The surface this nanobody covers on the DUF4352 domain-containing protein from Listeria is a patch of β-strands rich in hydrophobic side chains, bordered by loops and helical residues that carry many acidic groups. Every structure and every effect on binding described here comes from computation, with nothing measured.

The target: MSPEGFKVSNVAPILGGNVTNIYVNSDASFVKIFRNLTITINQVKAEKLTAPTKKAPASDPQSYLNGKNGYVVTLDVSIQNRSNKDVIYKANEISLMNASKSVGGSLDNFVPDAYKLVGSKKDPFVFAPHKTARGLVTFTMDEATYDSIKNNTKIGVLNPDDFDNTLKDKDDDIVVPYNIH

The starting nanobody: QVQLVESGGGLVQPGGSLRLSCAASGSIFILIKSGWYRQAPGKQRELVAHIRWTGSTKYADSVKGRFTISRDNAKNTVYLQMNSLKPEDTAVYYCNERHVPDSFTSPDDYKPIYSWGQGTQVTVSS

Residues are numbered sequentially along each chain, with no antibody scheme. In the starting model, the binder's W53, in CDR2, lay across the target's S95, M97, G156, L158 and V175. CDR1 and CDR3 added further contacts around V175. Each trial made two substitutions in the best design so far.

Trial 1 paired F29→V in CDR1 with D102→F in CDR3 and produced a large predicted loss. D102 had hydrogen-bonded to the target's A99 backbone and N152 and formed a salt bridge with K154. Phenylalanine's ring can do none of this, and only a backbone bond to K154 survived. Position 29 merely grazed the target either way, making D102→F the likelier cause.

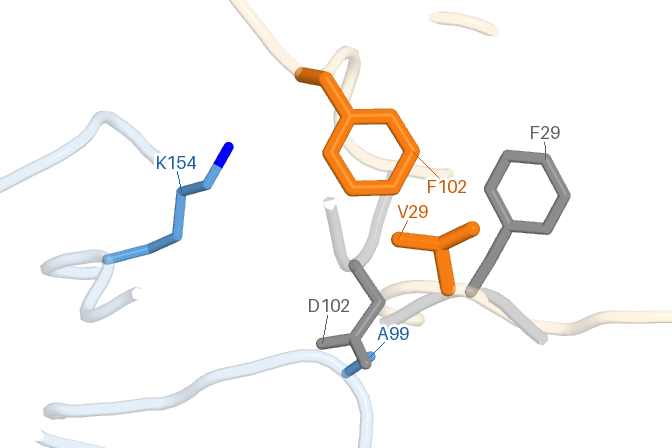
D102→F and F29→V near target A99 and K154, with the old binder laid onto the new pose, old side chains gray, new ones orange and target residues blue. Dashes in these pictures mark polar contacts in a single prediction; the text goes by what most predictions agree on, which may be fewer bonds.

In trial 2, I28→G in CDR1 and Y110→F in CDR3 gave a predicted gain. Y110 had only brushed the target's V175 and V176, whereas phenylalanine settled against both and against I174. Without the hydroxyl, the ring may better suit this hydrophobic strand. Position 28 stayed at the margin, and both substitutions were carried forward.

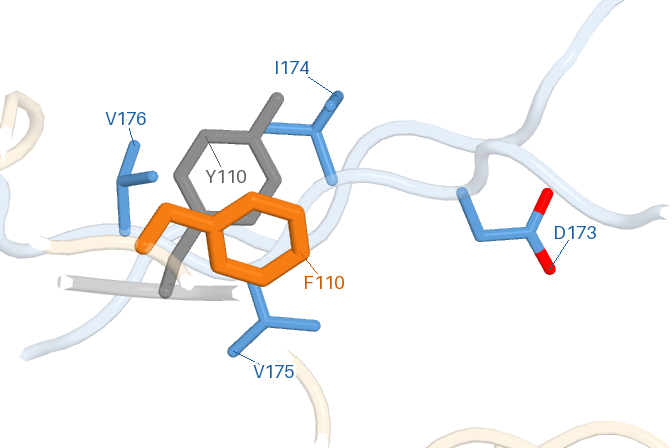
Y110→F beside target I174, V175 and V176.

T54→S in CDR2 and F110→V brought a predicted loss in trial 3. Serine kept threonine's hydrogen bond to the target's E93 but no longer reached L158, while valine gave up most of the ring's contact with the strand. Both removed nonpolar surface, so either could have been responsible.

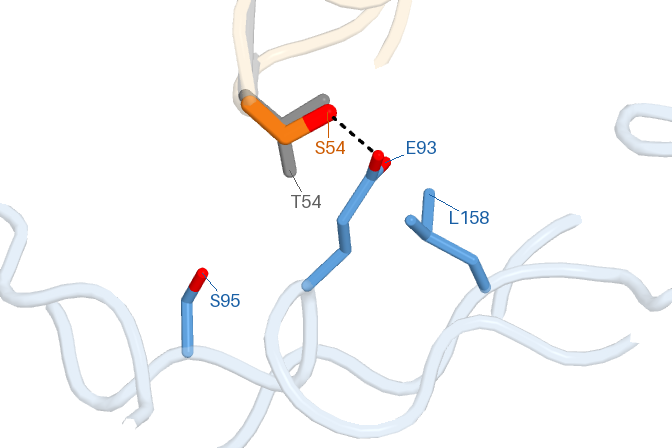
T54→S with target E93, S95 and L158.

Trial 4 combined K58→A in CDR2 with F104→L in CDR3 for a predicted gain, and both were kept. Lysine's hydrogen bonds to the target backbone at D162 and D164 gave way to alanine resting against D162 and L167. Leucine touched less than phenylalanine had, but retained the backbone bond to target K154 and contact with P177. The binder's H50 and R52 gained hydrogen bonds as other contacts disappeared, leaving no single clear explanation.

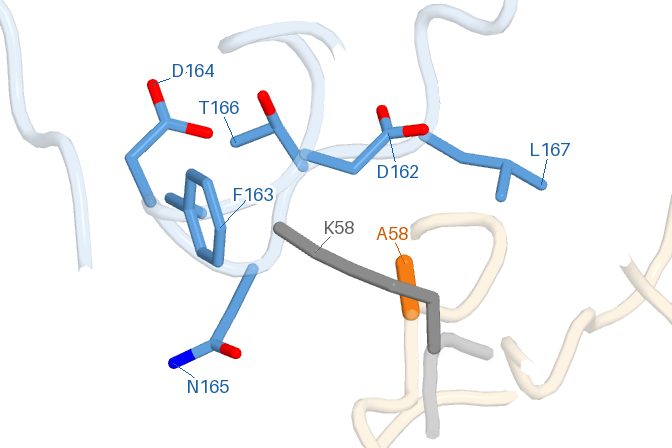
K58→A along target residues D162 to L167.

R98→L and T105→I, both in CDR3, left predicted binding about the same in trial 5 and were not adopted. Leucine lost arginine's salt bridge to the target's D169 and found no lasting contact, while position 105 still only skimmed P177. That salt bridge may have been dispensable, or offset by new CDR2 contacts.

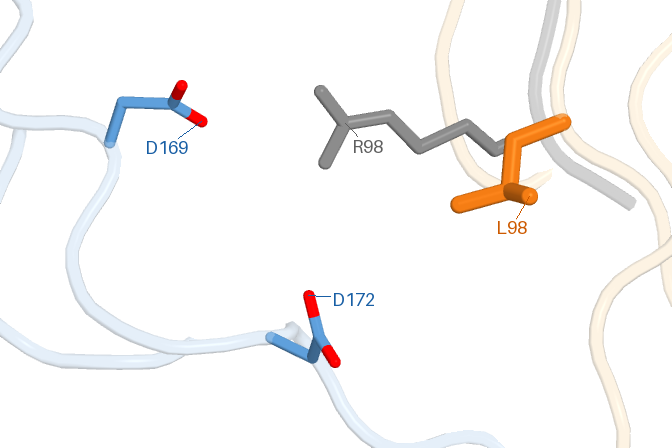
R98→L near target D169 and D172.

Trial 6 changed CDR2 twice, with R52→V and S56→D, and yielded a predicted gain. Arginine had bonded to the target's N159 and D161 backbones and paired with D173; valine simply nestled against L158 and D162. Where serine had made little contact, aspartate formed a salt bridge with target K90 and leaned on F163, despite the like charge of E93 nearby. Compact packing and a new charge pair may together have outweighed the lost bonds. Both substitutions joined the best design so far.

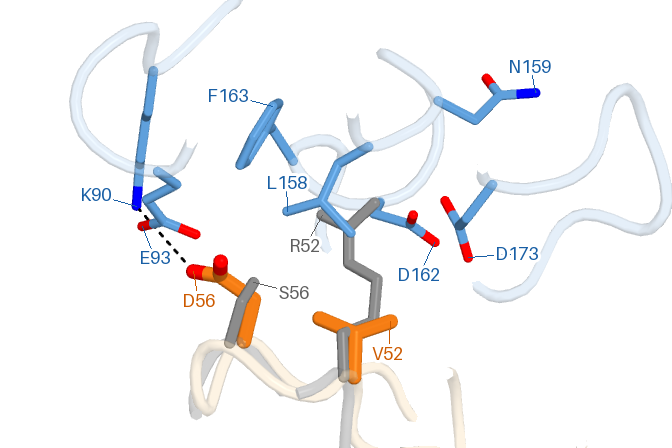
R52→V and S56→D among target K90, E93, L158, D162, F163 and D173.

With T54→L and the CDR3 substitution P107→M, trial 7 showed a large predicted loss. Leucine still touched the target's E93 but had no hydroxyl to bond with it, and contact with L158 vanished. Methionine kept proline's contact with target V176 but not with P177, so both sites may have contributed.

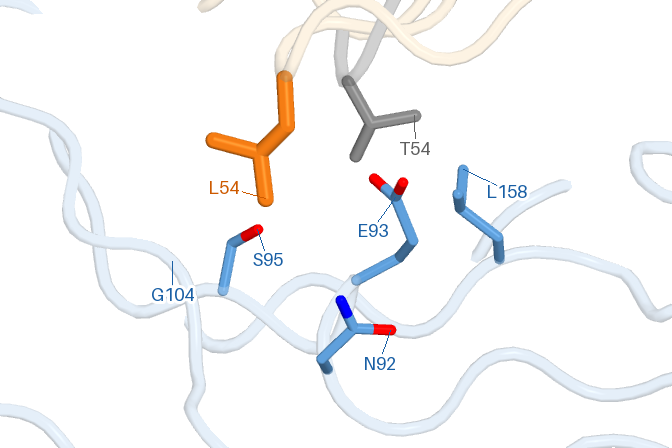
T54→L with target E93, S95 and L158.

Trial 8, T54→Y with L104→V, also ended in a large predicted loss. Tyrosine reached over to bond with the backbone of the target's G104, giving up the E93 hydrogen bond and the L158 contact. Valine preserved leucine's contacts, which suggests that the bulky ring at binder position 54 was the main problem.

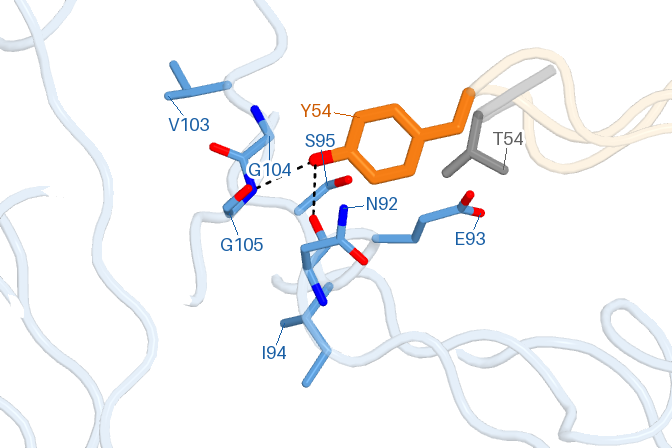
T54→Y near target E93, S95 and G104.

In trial 9, the CDR3 substitutions D102→Y and Y114→I led to a large predicted loss. Tyrosine lay against the target's N98, A99 and N152, but a single bond to the N152 backbone replaced aspartate's hydrogen-bond network. The binder's L104 also lost its backbone bond to target K154. Position 114 had no stable contact before or after. As in trial 1, an aromatic ring seemed a poor substitute for a small polar anchor.

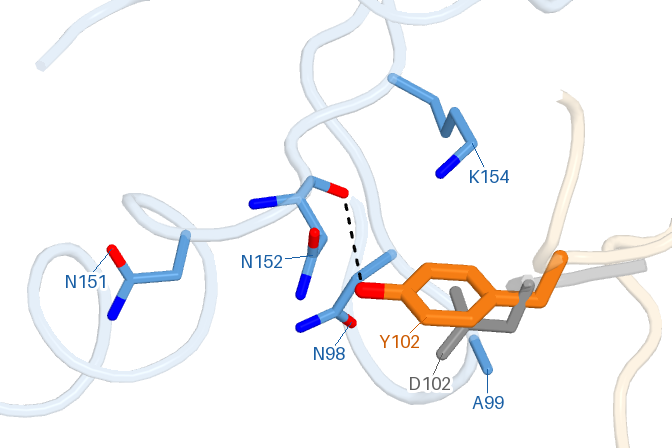
D102→Y among target N98, A99, N152 and K154.

Trial 10 introduced D56→E and, in CDR3, V100→P, and the result was a predicted loss. Glutamate kept the salt bridge to the target's K90 but now pressed against the negatively charged E93. Proline largely lost valine's contact with target V175, and the binder's I30 and D102 lost contacts too. Charge repulsion and a reshaped loop are both plausible causes.

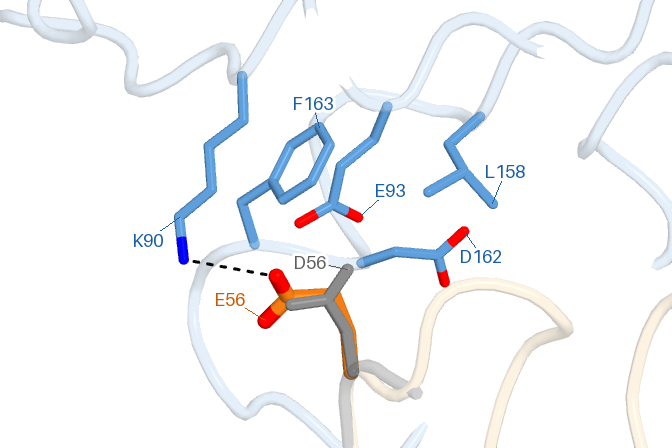
D56→E with target K90, E93 and F163.

V52→M and W53→L caused a large predicted loss in trial 11. Tryptophan had hydrogen-bonded to the target's S95 and spread across the strands from M97 to V175. Leucine touched only target M97 and S102, and the binder shifted its pose. Methionine added contacts with target E93 and F163, but these apparently could not replace the broad, flat ring.

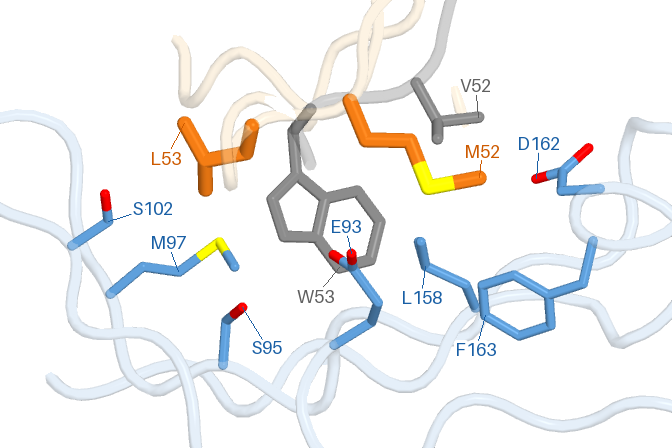
W53→L and V52→M near target S95, M97, S102, L158 and F163.

Trial 12 coupled the reversal V52→R with T54→G, for a predicted loss. Arginine regained its bonds to the target's N159 backbone and D173, while glycine, having no side chain, lost the E93 hydrogen bond and the L158 contact. Earlier trials make both substitutions suspects.

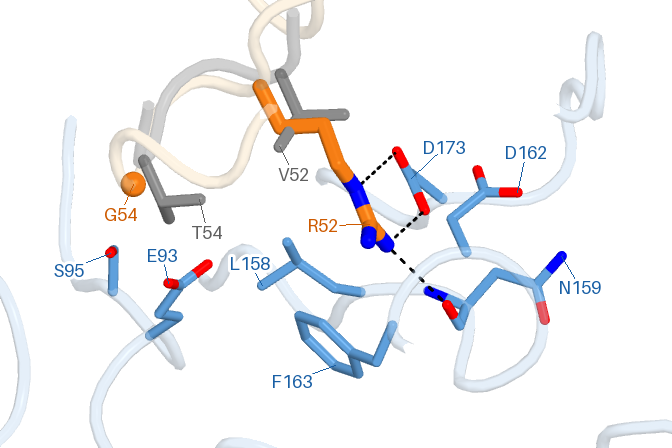
V52→R and T54→G with target E93, L158, N159 and D173.

Trial 13 put V100→S and T105→D into CDR3, and a large predicted loss followed. Serine still touched the target's V175 and added a hydrogen bond to K154, while aspartate lost threonine's faint contact with P177. Meanwhile, the binder's D102 and L104 lost their backbone bonds to the target's N152–K154 stretch. The new side-chain bond may have come at the price of the loop's alignment.

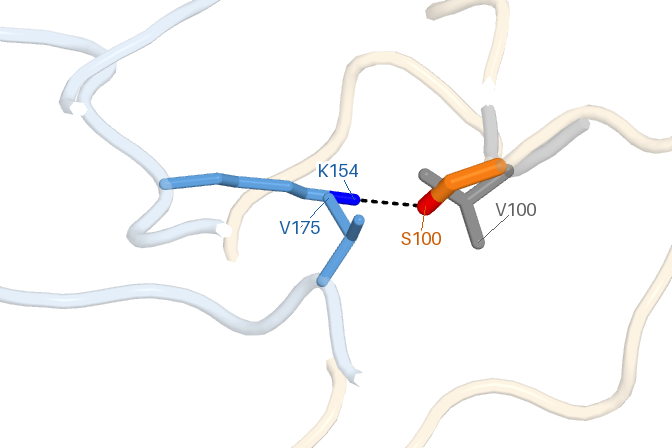
V100→S beside target K154 and V175.

In trial 14, A58→R and Y59→L in CDR2 made little predicted difference and were set aside. Arginine exchanged alanine's contacts with the target's N165 and L167 for a hydrogen bond to the D162 backbone, seemingly an even trade. Position 59 remained on the fringe.

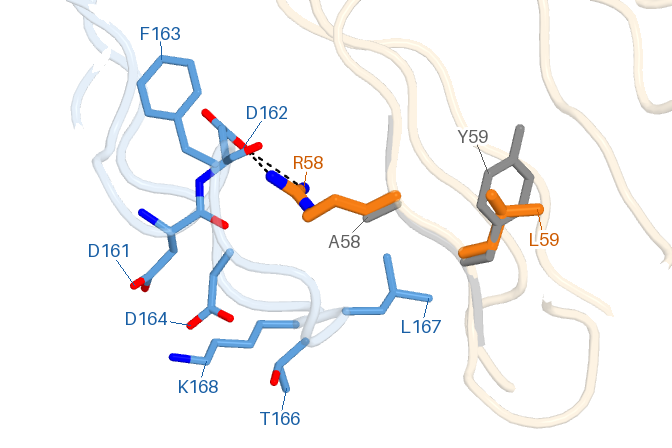
A58→R and Y59→L near target D162, T166 and L167.

T54→I and Y59→F returned a predicted loss in trial 15. Isoleucine is branched like threonine but lacks its hydroxyl, and it lost both the hydrogen bond to the target's E93 and the contact with L158. Phenylalanine, like tyrosine, hardly met target N165 and L167.

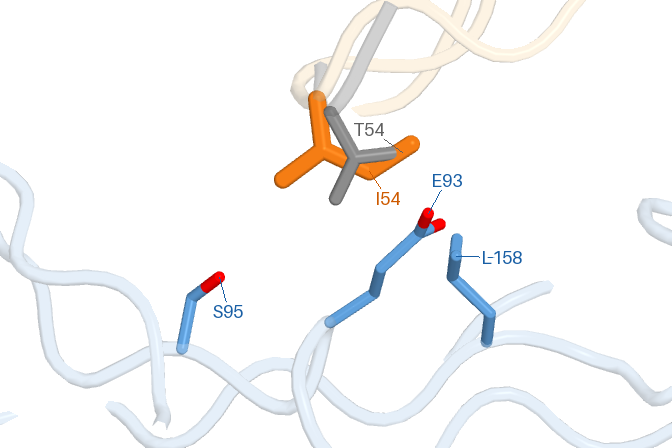
T54→I with target E93, S95 and L158.

Trial 16 repeated Y59→F alongside S106→T in CDR3, with essentially no predicted change, and neither was kept. Position 59 stayed peripheral, and position 106 only grazed the target's P177 in either form. This tolerance of Y59→F points to T54→I as the source of the previous loss.

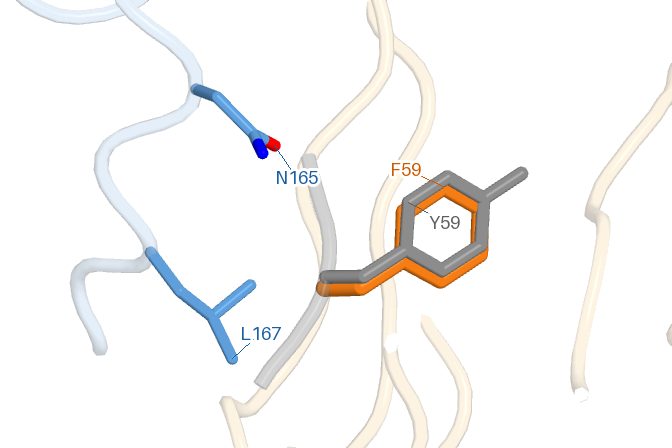
Y59→F near target N165 and L167.

The overall best was the design from trial 6, carrying I28→G, R52→V, S56→D, K58→A, F104→L and Y110→F. It showed a large predicted gain over the start, and its interface was modelled with confidence.

The final nanobody: QVQLVESGGGLVQPGGSLRLSCAASGSGFILIKSGWYRQAPGKQRELVAHIVWTGDTAYADSVKGRFTISRDNAKNTVYLQMNSLKPEDTAVYYCNERHVPDSLTSPDDFKPIYSWGQGTQVTVSS

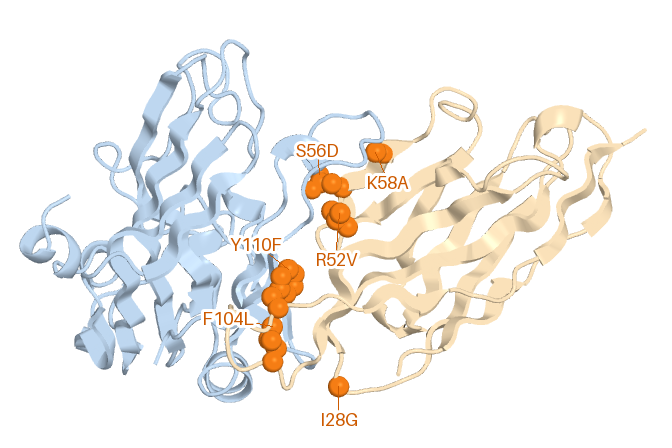
The whole final complex, with the target pale blue, the binder pale orange and side chains that differ from the start as orange spheres.

Against this target, the predictions favored hydrophobic cover for the strands: the binder's broad W53 at the center, I30, I32 and V100 around target V175, and F110, P107 and L104 along target I174–P177. They also favored small polar anchors, with the binder's T54 bonding to target E93 while touching L158, and its D102 holding CDR3 against target A99, N152 and K154. Compact binder residues at 52 and 58, and an aspartate at 56 facing target K90, accompanied predicted gains, though none was tested alone.

The predictions argued against aromatic rings at binder position 102, shrinking W53 or F110, putting proline or serine at 100, and replacing T54 with anything tried, smaller or larger. New contacts generally did not help when they came at the expense of these anchors or of CDR3's backbone hydrogen bonds.